Minibinder designs against a Burkholderiaceae cupin protein

The target is an (S)-ureidoglycine aminohydrolase cupin domain-containing protein from Burkholderiaceae.

Target sequence: MNAFSTTPTISSERAPADIEHMIAGWETWHCDSSTFQHRYVPGATFYVVKGRARLSFAHGVQLDIEGGDFVSIGEGAEALWDIFAPIETRYTYHDGA

Starting binder sequence: NGEEEEEERRIKRILFAEIRRLLRRLRRLARRVRERFGNEKGDFAFEVRFMIRLATLAFRQRGAFSASMLRFIIRIIERLIRIAERLLRAAQ

Folding the sequences together gives this model.
């Protein structure tokens, strides 16, 4: 069994107020309320600056995210994004140096 | 007040010591993962490299990082350790 070929890692945690140390130089993404699917190739980590959304993944896995959340999603995950309030994130892809 | 500032410095010294200890463990586990699976790329490898760089920055600029940020770093490193342990266990 090759553990690297199994279910992608998906995590969410509350970030501290001084999260900028960690996310300095990350890209910004904005999206108005909408629904869409996105497949992660490569995986990504992002911090939610503002907004609200639900991410639904395979096997009943769901994340409810809002401003202050720090989220990591592994390669191969396919998310249904339901954006309830316009969202802004700071993100980085896992294929960066 | 000076007592609160001194207590914060004491707490941060403890947290930096814990980060150093956890990083030694994480580096050892990450090396084993790399040796077993041969993968220098991927989510785990990226997150390990990123957290090592972040912790290095924190050690260089200790006054700039809050105790809350150091606790957050610890939580992420602990999660990466659990991931590594799971990967190595599943490969046995």
């Amino acid at each position: 069994m090759n553990a690297f070929s199994t279910t992608p890692t998906i995590s969410s945690e509350r970030a501290p107020a001084d999260i900028e140390h960690m996310i300095a130089g990350w890209e910004t993404w904005h999206c108005d309320s909408s629904t869409f699917q996105h497949r992660y190739v490569p995986g990504a980590t992002f911090y939610v600056v503002k907004g609200r959304a639900r991410l639904s993944f395979a096997h009943g896995v769901q994340l409810d995210i809002e401003g202050g959340d720090f989220v990591s999603i592994g390669e191969g995950a396919e998310a249904l994004w339901d954006i309830f309030a316009p969202i802004e994130t700071r993100y980085t892809y896992h294929d960066g140096a | 007040n000076g007592e609160e500032e001194e207590e914060e410095r004491r707490i941060k010294r403890i947290l930096f010591a814990e980060i150093r200890r956890l990083l030694r463990r994480l580096r050892r586990l990450a090396r084993r993962v790399r040796e077993r699976f041969g993968n220098e790329k991927g989510d785990f490898a990226f997150e390990v490299r990123f957290m090592i760089r972040l912790a290095t920055l924190a050690f260089r600029q200790r006054g700039a990082f809050s105790a809350s940020m150091l606790r957050f770093i610890i939580r992420i490193i602990e999660r990466l350790i659990r991931i590594a342990e799971r990967l190595l266990r599943a490969a046995q």

Every structure and binding outcome here is a computed prediction, not a measurement.

Design 1 edits isoleucine 76 to glutamine in the binder's third helix, and predicted affinity falls. The isoleucine lies against target Met22, whereas glutamine hydrogen bonds to target Glu13. The new polar contact apparently does not repay the loss of a hydrophobic side chain. The starting binder remains the running best.

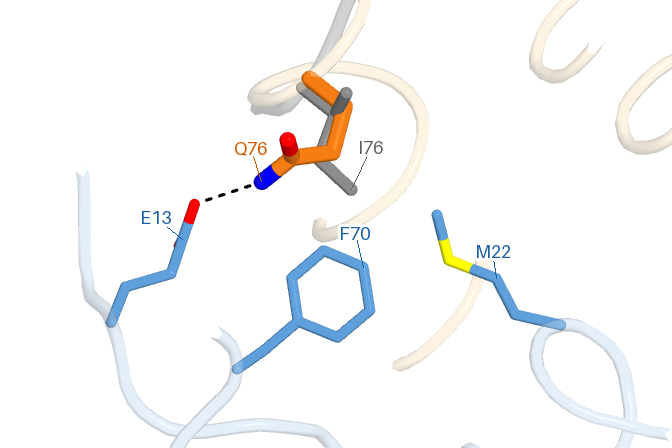
Isoleucine 76 to glutamine near target Glu13, Met22 and Phe70, with the old side chain gray, the new one orange and target residues blue. The close-ups each come from a single predicted structure, whose polar contacts are dashed; the text goes by what most predictions agree on, which may be fewer bonds.

Design 2 edits phenylalanine 65 to tyrosine, in the loop between the binder's second and third helices. It is inferior by the score and is dropped. Phenylalanine rests on target His21, but tyrosine only grazes target Asp18, and binder Ile76 also loses target Met22. The lost packing may matter more than the added hydroxyl itself.

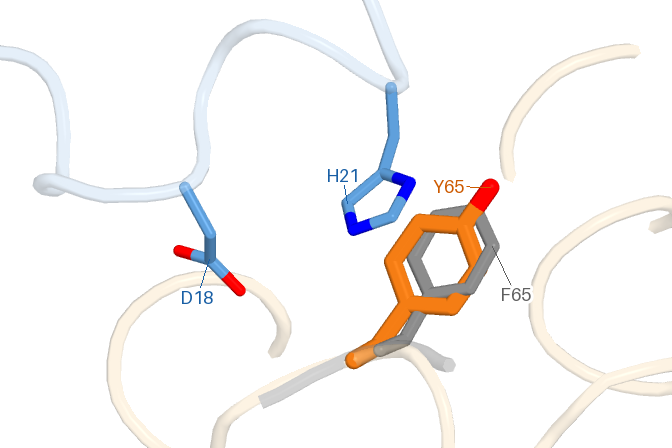
Phenylalanine 65 to tyrosine, with target Asp18 and His21.

Design 3 edits phenylalanine 72 to leucine in the third helix, for a large predicted loss. The aromatic ring spans a hydrophobic patch of target Ala15, Pro16, Ile19, Met22 and Phe70. With leucine the binder cannot be placed reliably, so there are no new contacts to interpret. The running best is unchanged.

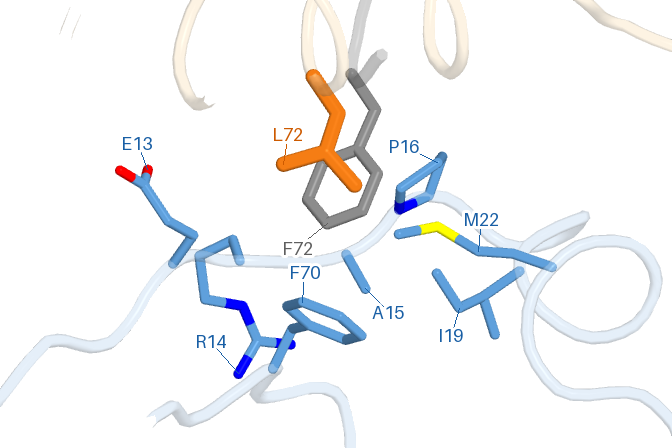
Phenylalanine 72 to leucine, with target Ala15, Pro16, Ile19, Met22 and Phe70.

Design 4 edits arginine 75 to serine, also in the third helix. Predicted affinity falls sharply, and arginine stays. It forms a salt bridge with target Glu13 and a hydrogen bond to the backbone of target Arg14. Serine manages only a hydrogen bond to Glu13, which suggests that this target strand favors a long, positively charged partner.

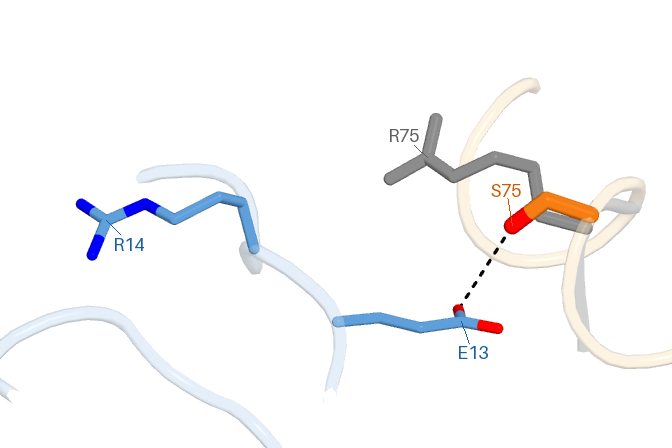
Arginine 75 to serine, with target Glu13 and Arg14.

Design 5 edits aspartate 43 to leucine in the second helix and is predicted to destabilize the complex greatly. Aspartate sits against target Gly74 and His94, hydrogen bonding to that histidine and to the backbone of target Glu75. A leucine side chain cannot make these bonds. The binder shifts, bringing Leu43 to target Pro16 and breaking the contact between binder Phe46 and target Thr92. Aspartate probably helps fix the binder's orientation, and it is retained.

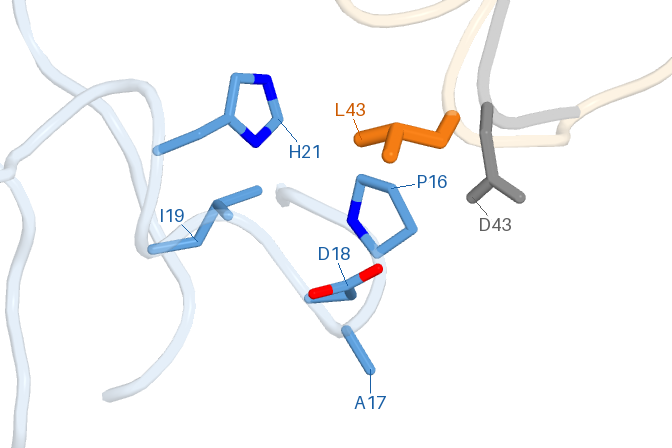
Aspartate 43 to leucine, with the old binder overlaid on the new pose near target Pro16, Asp18, Ile19 and His21.

Design 6 edits leucine 54 to alanine in the second helix and phenylalanine 72 to leucine in the third. Predicted affinity rises. Alanine keeps the contact with target Met22, while Leu72 lies against target Glu13 and Ala15, leaving much of the patch the ring covered. Elsewhere, binder Phe50 reaches target Phe70, binder Leu57 meets target His21 and binder Ser68 meets target Pro16, although binder Ile76 loses target Met22.

Since Leu72 alone gives a large predicted loss, its effect depends on position 54. Perhaps the smaller alanine lets the helices settle differently around target Met22, though alanine is not tested by itself. Both edits are carried forward in the new running best.

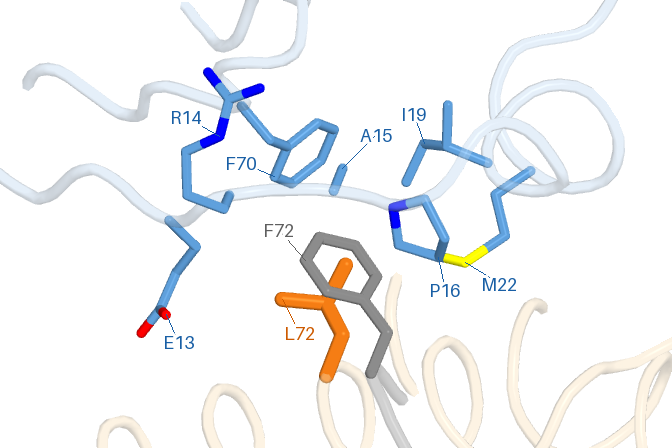
Phenylalanine 72 to leucine in design 6, with target Glu13, Ala15, Pro16, Met22 and Phe70.

Design 7 edits phenylalanine 46 to leucine in the second helix and is far inferior by the score. The ring rests against target Thr92 and His94, and the leucine variant has no trustworthy bound arrangement. Hydrophobicity alone seems insufficient here, possibly because a flat ring fits the histidine better than a branched chain does. Design 6 remains the running best.

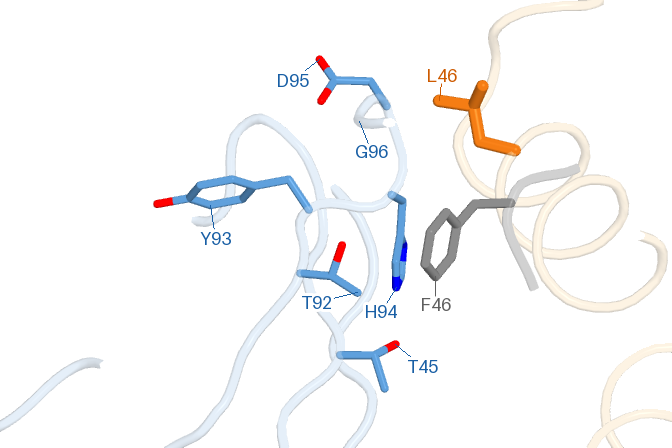
Phenylalanine 46 to leucine, with target Thr45, Thr92 and His94.

Design 8 edits aspartate 43 to serine and, in the third helix, methionine 69 to isoleucine. The pair brings a large predicted loss and is discarded. In the running best, Asp43 hydrogen bonds to target Glu75 and His94, and Met69 nestles among target Pro16, Asp18, Ile19 and Met22. Serine may be too short, or isoleucine's branch near the backbone may fit poorly. The variant's placement is too uncertain to tell, and neither edit is isolated.

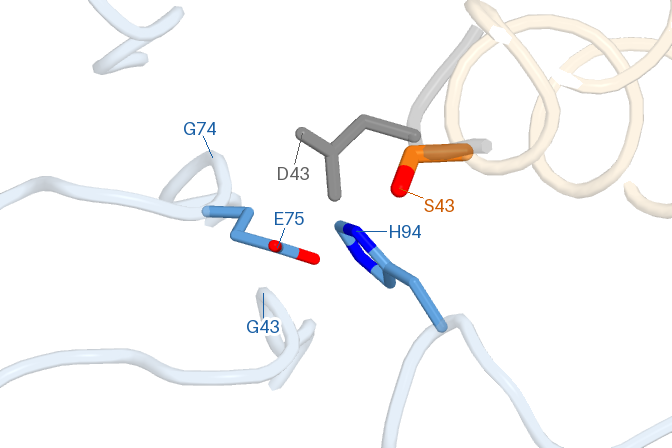
Aspartate 43 to serine, overlaid on the earlier design's pose beside target Gly74, Glu75 and His94.

Design 9 edits phenylalanine 46 to histidine and arginine 49 to tryptophan, both in the second helix. Predicted affinity falls steeply, and neither is kept. Histidine puts a smaller, more polar ring at the position facing target Thr92 and His94. Tryptophan adds bulk where arginine only brushes target His94, Gly96 and Ala97. No dependable complex emerges, so contacts cannot apportion the loss.

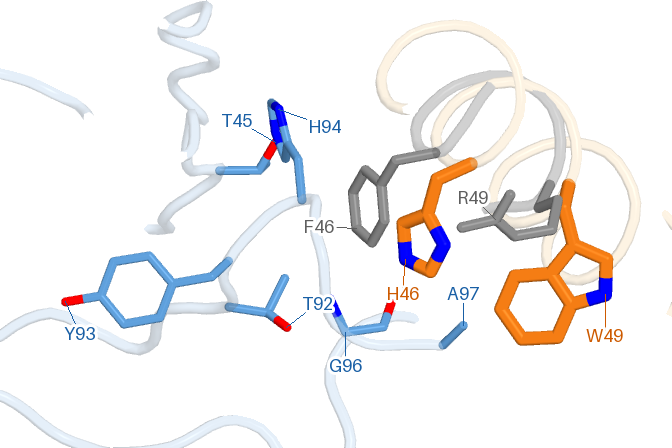
Phenylalanine 46 to histidine and arginine 49 to tryptophan, overlaid on the earlier design's pose beside target Thr92, His94, Gly96 and Ala97.

Design 10 edits phenylalanine 46 to tyrosine and phenylalanine 65 to serine. Together they are predicted to destabilize the complex. Tyrosine preserves the packing against target Thr92 and His94 and adds a hydrogen bond to Thr92. Serine gives up target His21 and scarcely reaches target Asp18. Binder Ala64 also loses its backbone hydrogen bond to His21, and binder Phe50 and Met51 part from target Phe70 and Met22, respectively. A loosened loop is a plausible cause, but tyrosine may contribute, and both edits are dropped.

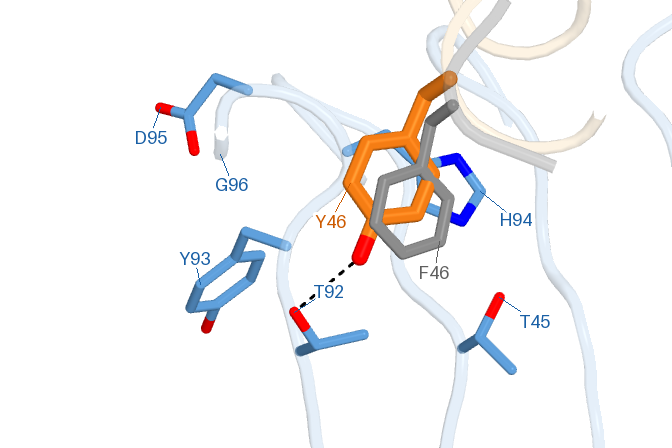
Phenylalanine 46 to tyrosine, with target Thr92, Tyr93 and His94.

Design 11 edits alanine 64 to glutamine in the loop and methionine 69 to glutamine. It is much inferior by the score and is set aside. Ala64 touches target His21 and hydrogen bonds to it through the binder backbone, while Met69 occupies the largely nonpolar patch around target Pro16, Ile19 and Met22. Burying a polar amide there could be costly, although the variant cannot be positioned with confidence and either edit could be responsible.

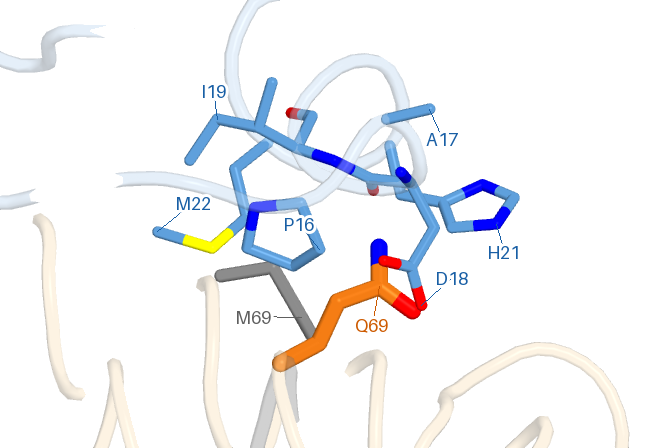
Methionine 69 to glutamine, overlaid on the earlier design's pose beside target Pro16, Asp18, Ile19 and Met22.

Design 12 edits arginine 79 to isoleucine and arginine 86 to serine in the third helix, giving a predicted loss. Arg79 lies against target Ser11 and hydrogen bonds to it, whereas isoleucine merely skims target Glu13. Position 86 has no consistent target contact with either side chain. The missing Ser11 interaction is the visible explanation, but an indirect effect from position 86 remains possible. Both arginines stay.

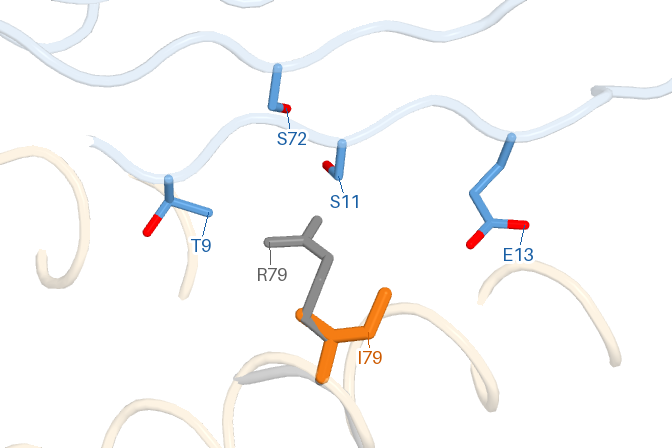
Arginine 79 to isoleucine, with target Thr9, Ser11, Glu13 and Ser72.

Design 13 edits phenylalanine 46 to histidine and arginine 86 to glutamine, and predicted affinity falls. Histidine holds on to target His94 but loses target Thr92. Position 86 still makes no lasting contact, and binder Arg79 loses its hydrogen bond to target Ser11. Reduced coverage by the smaller ring may explain the result. The loss is milder than in design 9, hinting that Trp49 carries a cost there, though histidine is never tested alone. Design 6 is still the running best.

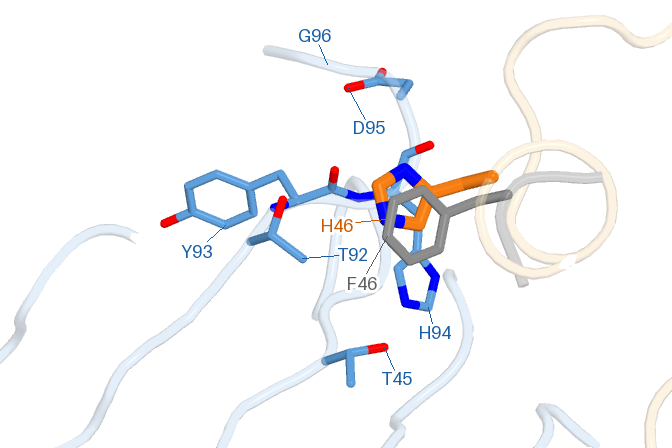
Phenylalanine 46 to histidine, with target Thr92, Tyr93 and His94.

Design 14 edits methionine 69 to leucine and is predicted to stabilize the complex. Leucine retains the contacts with target Pro16, Asp18, Ile19 and Met22 and adds target His21, which binder Leu57 no longer touches. Its compact, branched shape may fill this patch better than flexible methionine while remaining nonpolar and well suited to a helix. The edit joins Ala54 and Leu72 in the running best.

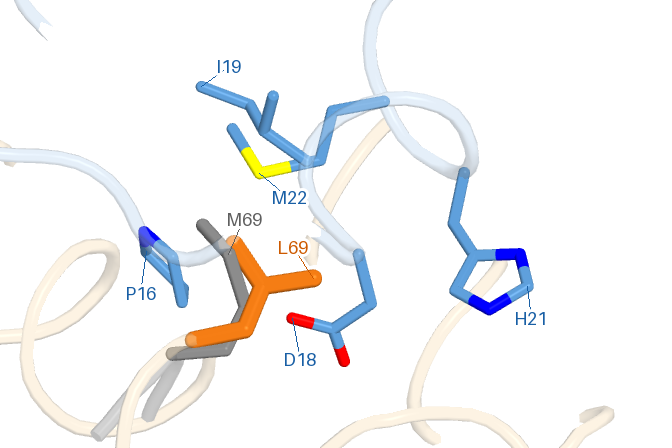
Methionine 69 to leucine, with target Pro16, Asp18, Ile19, His21 and Met22.

Design 15 edits phenylalanine 46 to arginine, and the predicted loss is large. Arginine forms a salt bridge with target Glu75 and lies along target His94 and Asp95, but leaves target Thr92. Binder Asp43 now sits near the like charge of Glu75 and loses its packing against His94. Binder Glu47 trades its hydrogen bond with target Ser72 for one with target Thr9, and binder Phe50 loses target Phe70. These disturbances appear to outweigh the salt bridge, so phenylalanine stays.

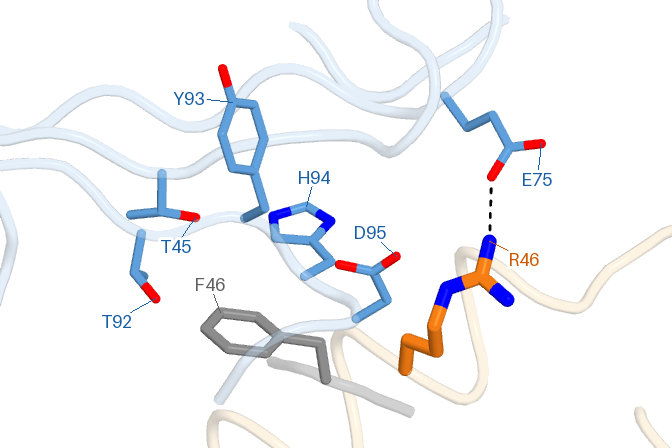
Phenylalanine 46 to arginine, with target Glu75, Thr92, His94 and Asp95.

Design 16 edits phenylalanine 65 to tyrosine, now on design 14. Predicted affinity is essentially unchanged, and the edit is not adopted. Unlike in design 2, tyrosine stays against target His21, as phenylalanine does. Both results fit the idea that the ring's contact with His21 matters and the hydroxyl offers no advantage.

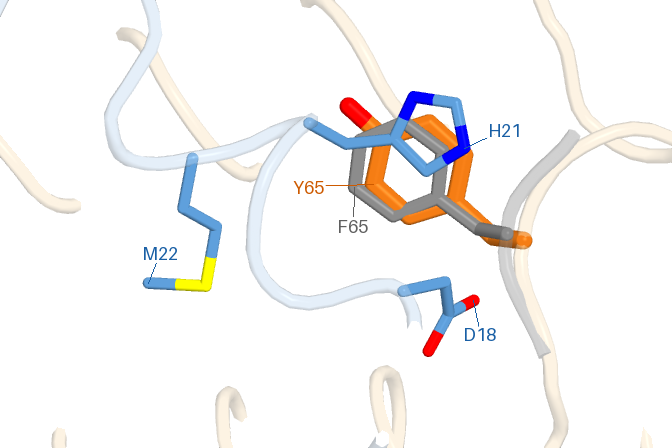
Phenylalanine 65 to tyrosine, with target Asp18, His21 and Met22.

The best overall is design 14, which carries leucine 54 to alanine, methionine 69 to leucine and phenylalanine 72 to leucine. It is superior to the starting binder by the score, and its interface is predicted with confidence.

Final binder sequence: NGEEEEEERRIKRILFAEIRRLLRRLRRLARRVRERFGNEKGDFAFEVRFMIRAATLAFRQRGAFSASLLRLIIRIIERLIRIAERLLRAAQ

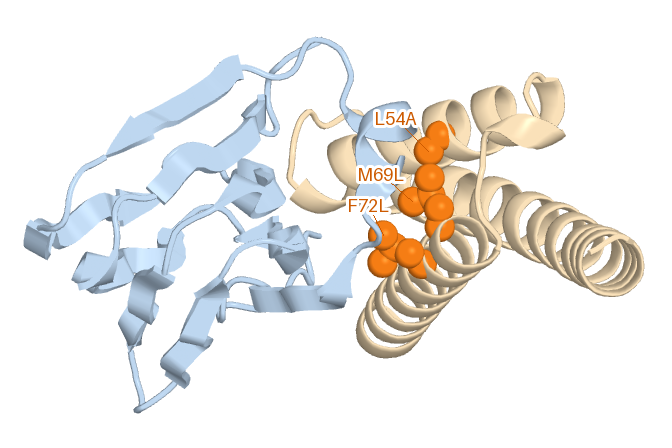
The whole final complex, with the target pale blue, the binder pale orange and side chains that differ from the start as orange spheres.

The predictions favor a binder that covers the target's hydrophobic surface around Pro16, Ile19, Met22, Trp26 and Phe70 with well-fitted nonpolar side chains. Binder Phe50, Met51, Ala54, Leu69, Ile73 and Ile76 provide that cover. Leucine is preferred to methionine at binder position 69, and leucine at 72 is favored when paired with alanine at 54. On either side, the predictions favor aromatic rings: binder Phe46 against target Thr92 and His94, and binder Phe65 against target His21, where tyrosine is tolerated in the final background.

Polar contacts surround this packing. The favored set has binder Asp43 bonding to target His94 and the Glu75 backbone, binder Arg75 pairing with target Glu13 and, less certainly, binder Arg79 reaching target Ser11. Hydrogen bonds from binder Glu47 to target Ser72 and from binder Ser66 to target Asp18 are also present, though those positions are never edited. The predictions argue against putting polar side chains into the hydrophobic patch, replacing Phe46, Asp43 or Arg75, shrinking position 72 on its own, and adding a hydrogen bond or salt bridge at the expense of existing packing.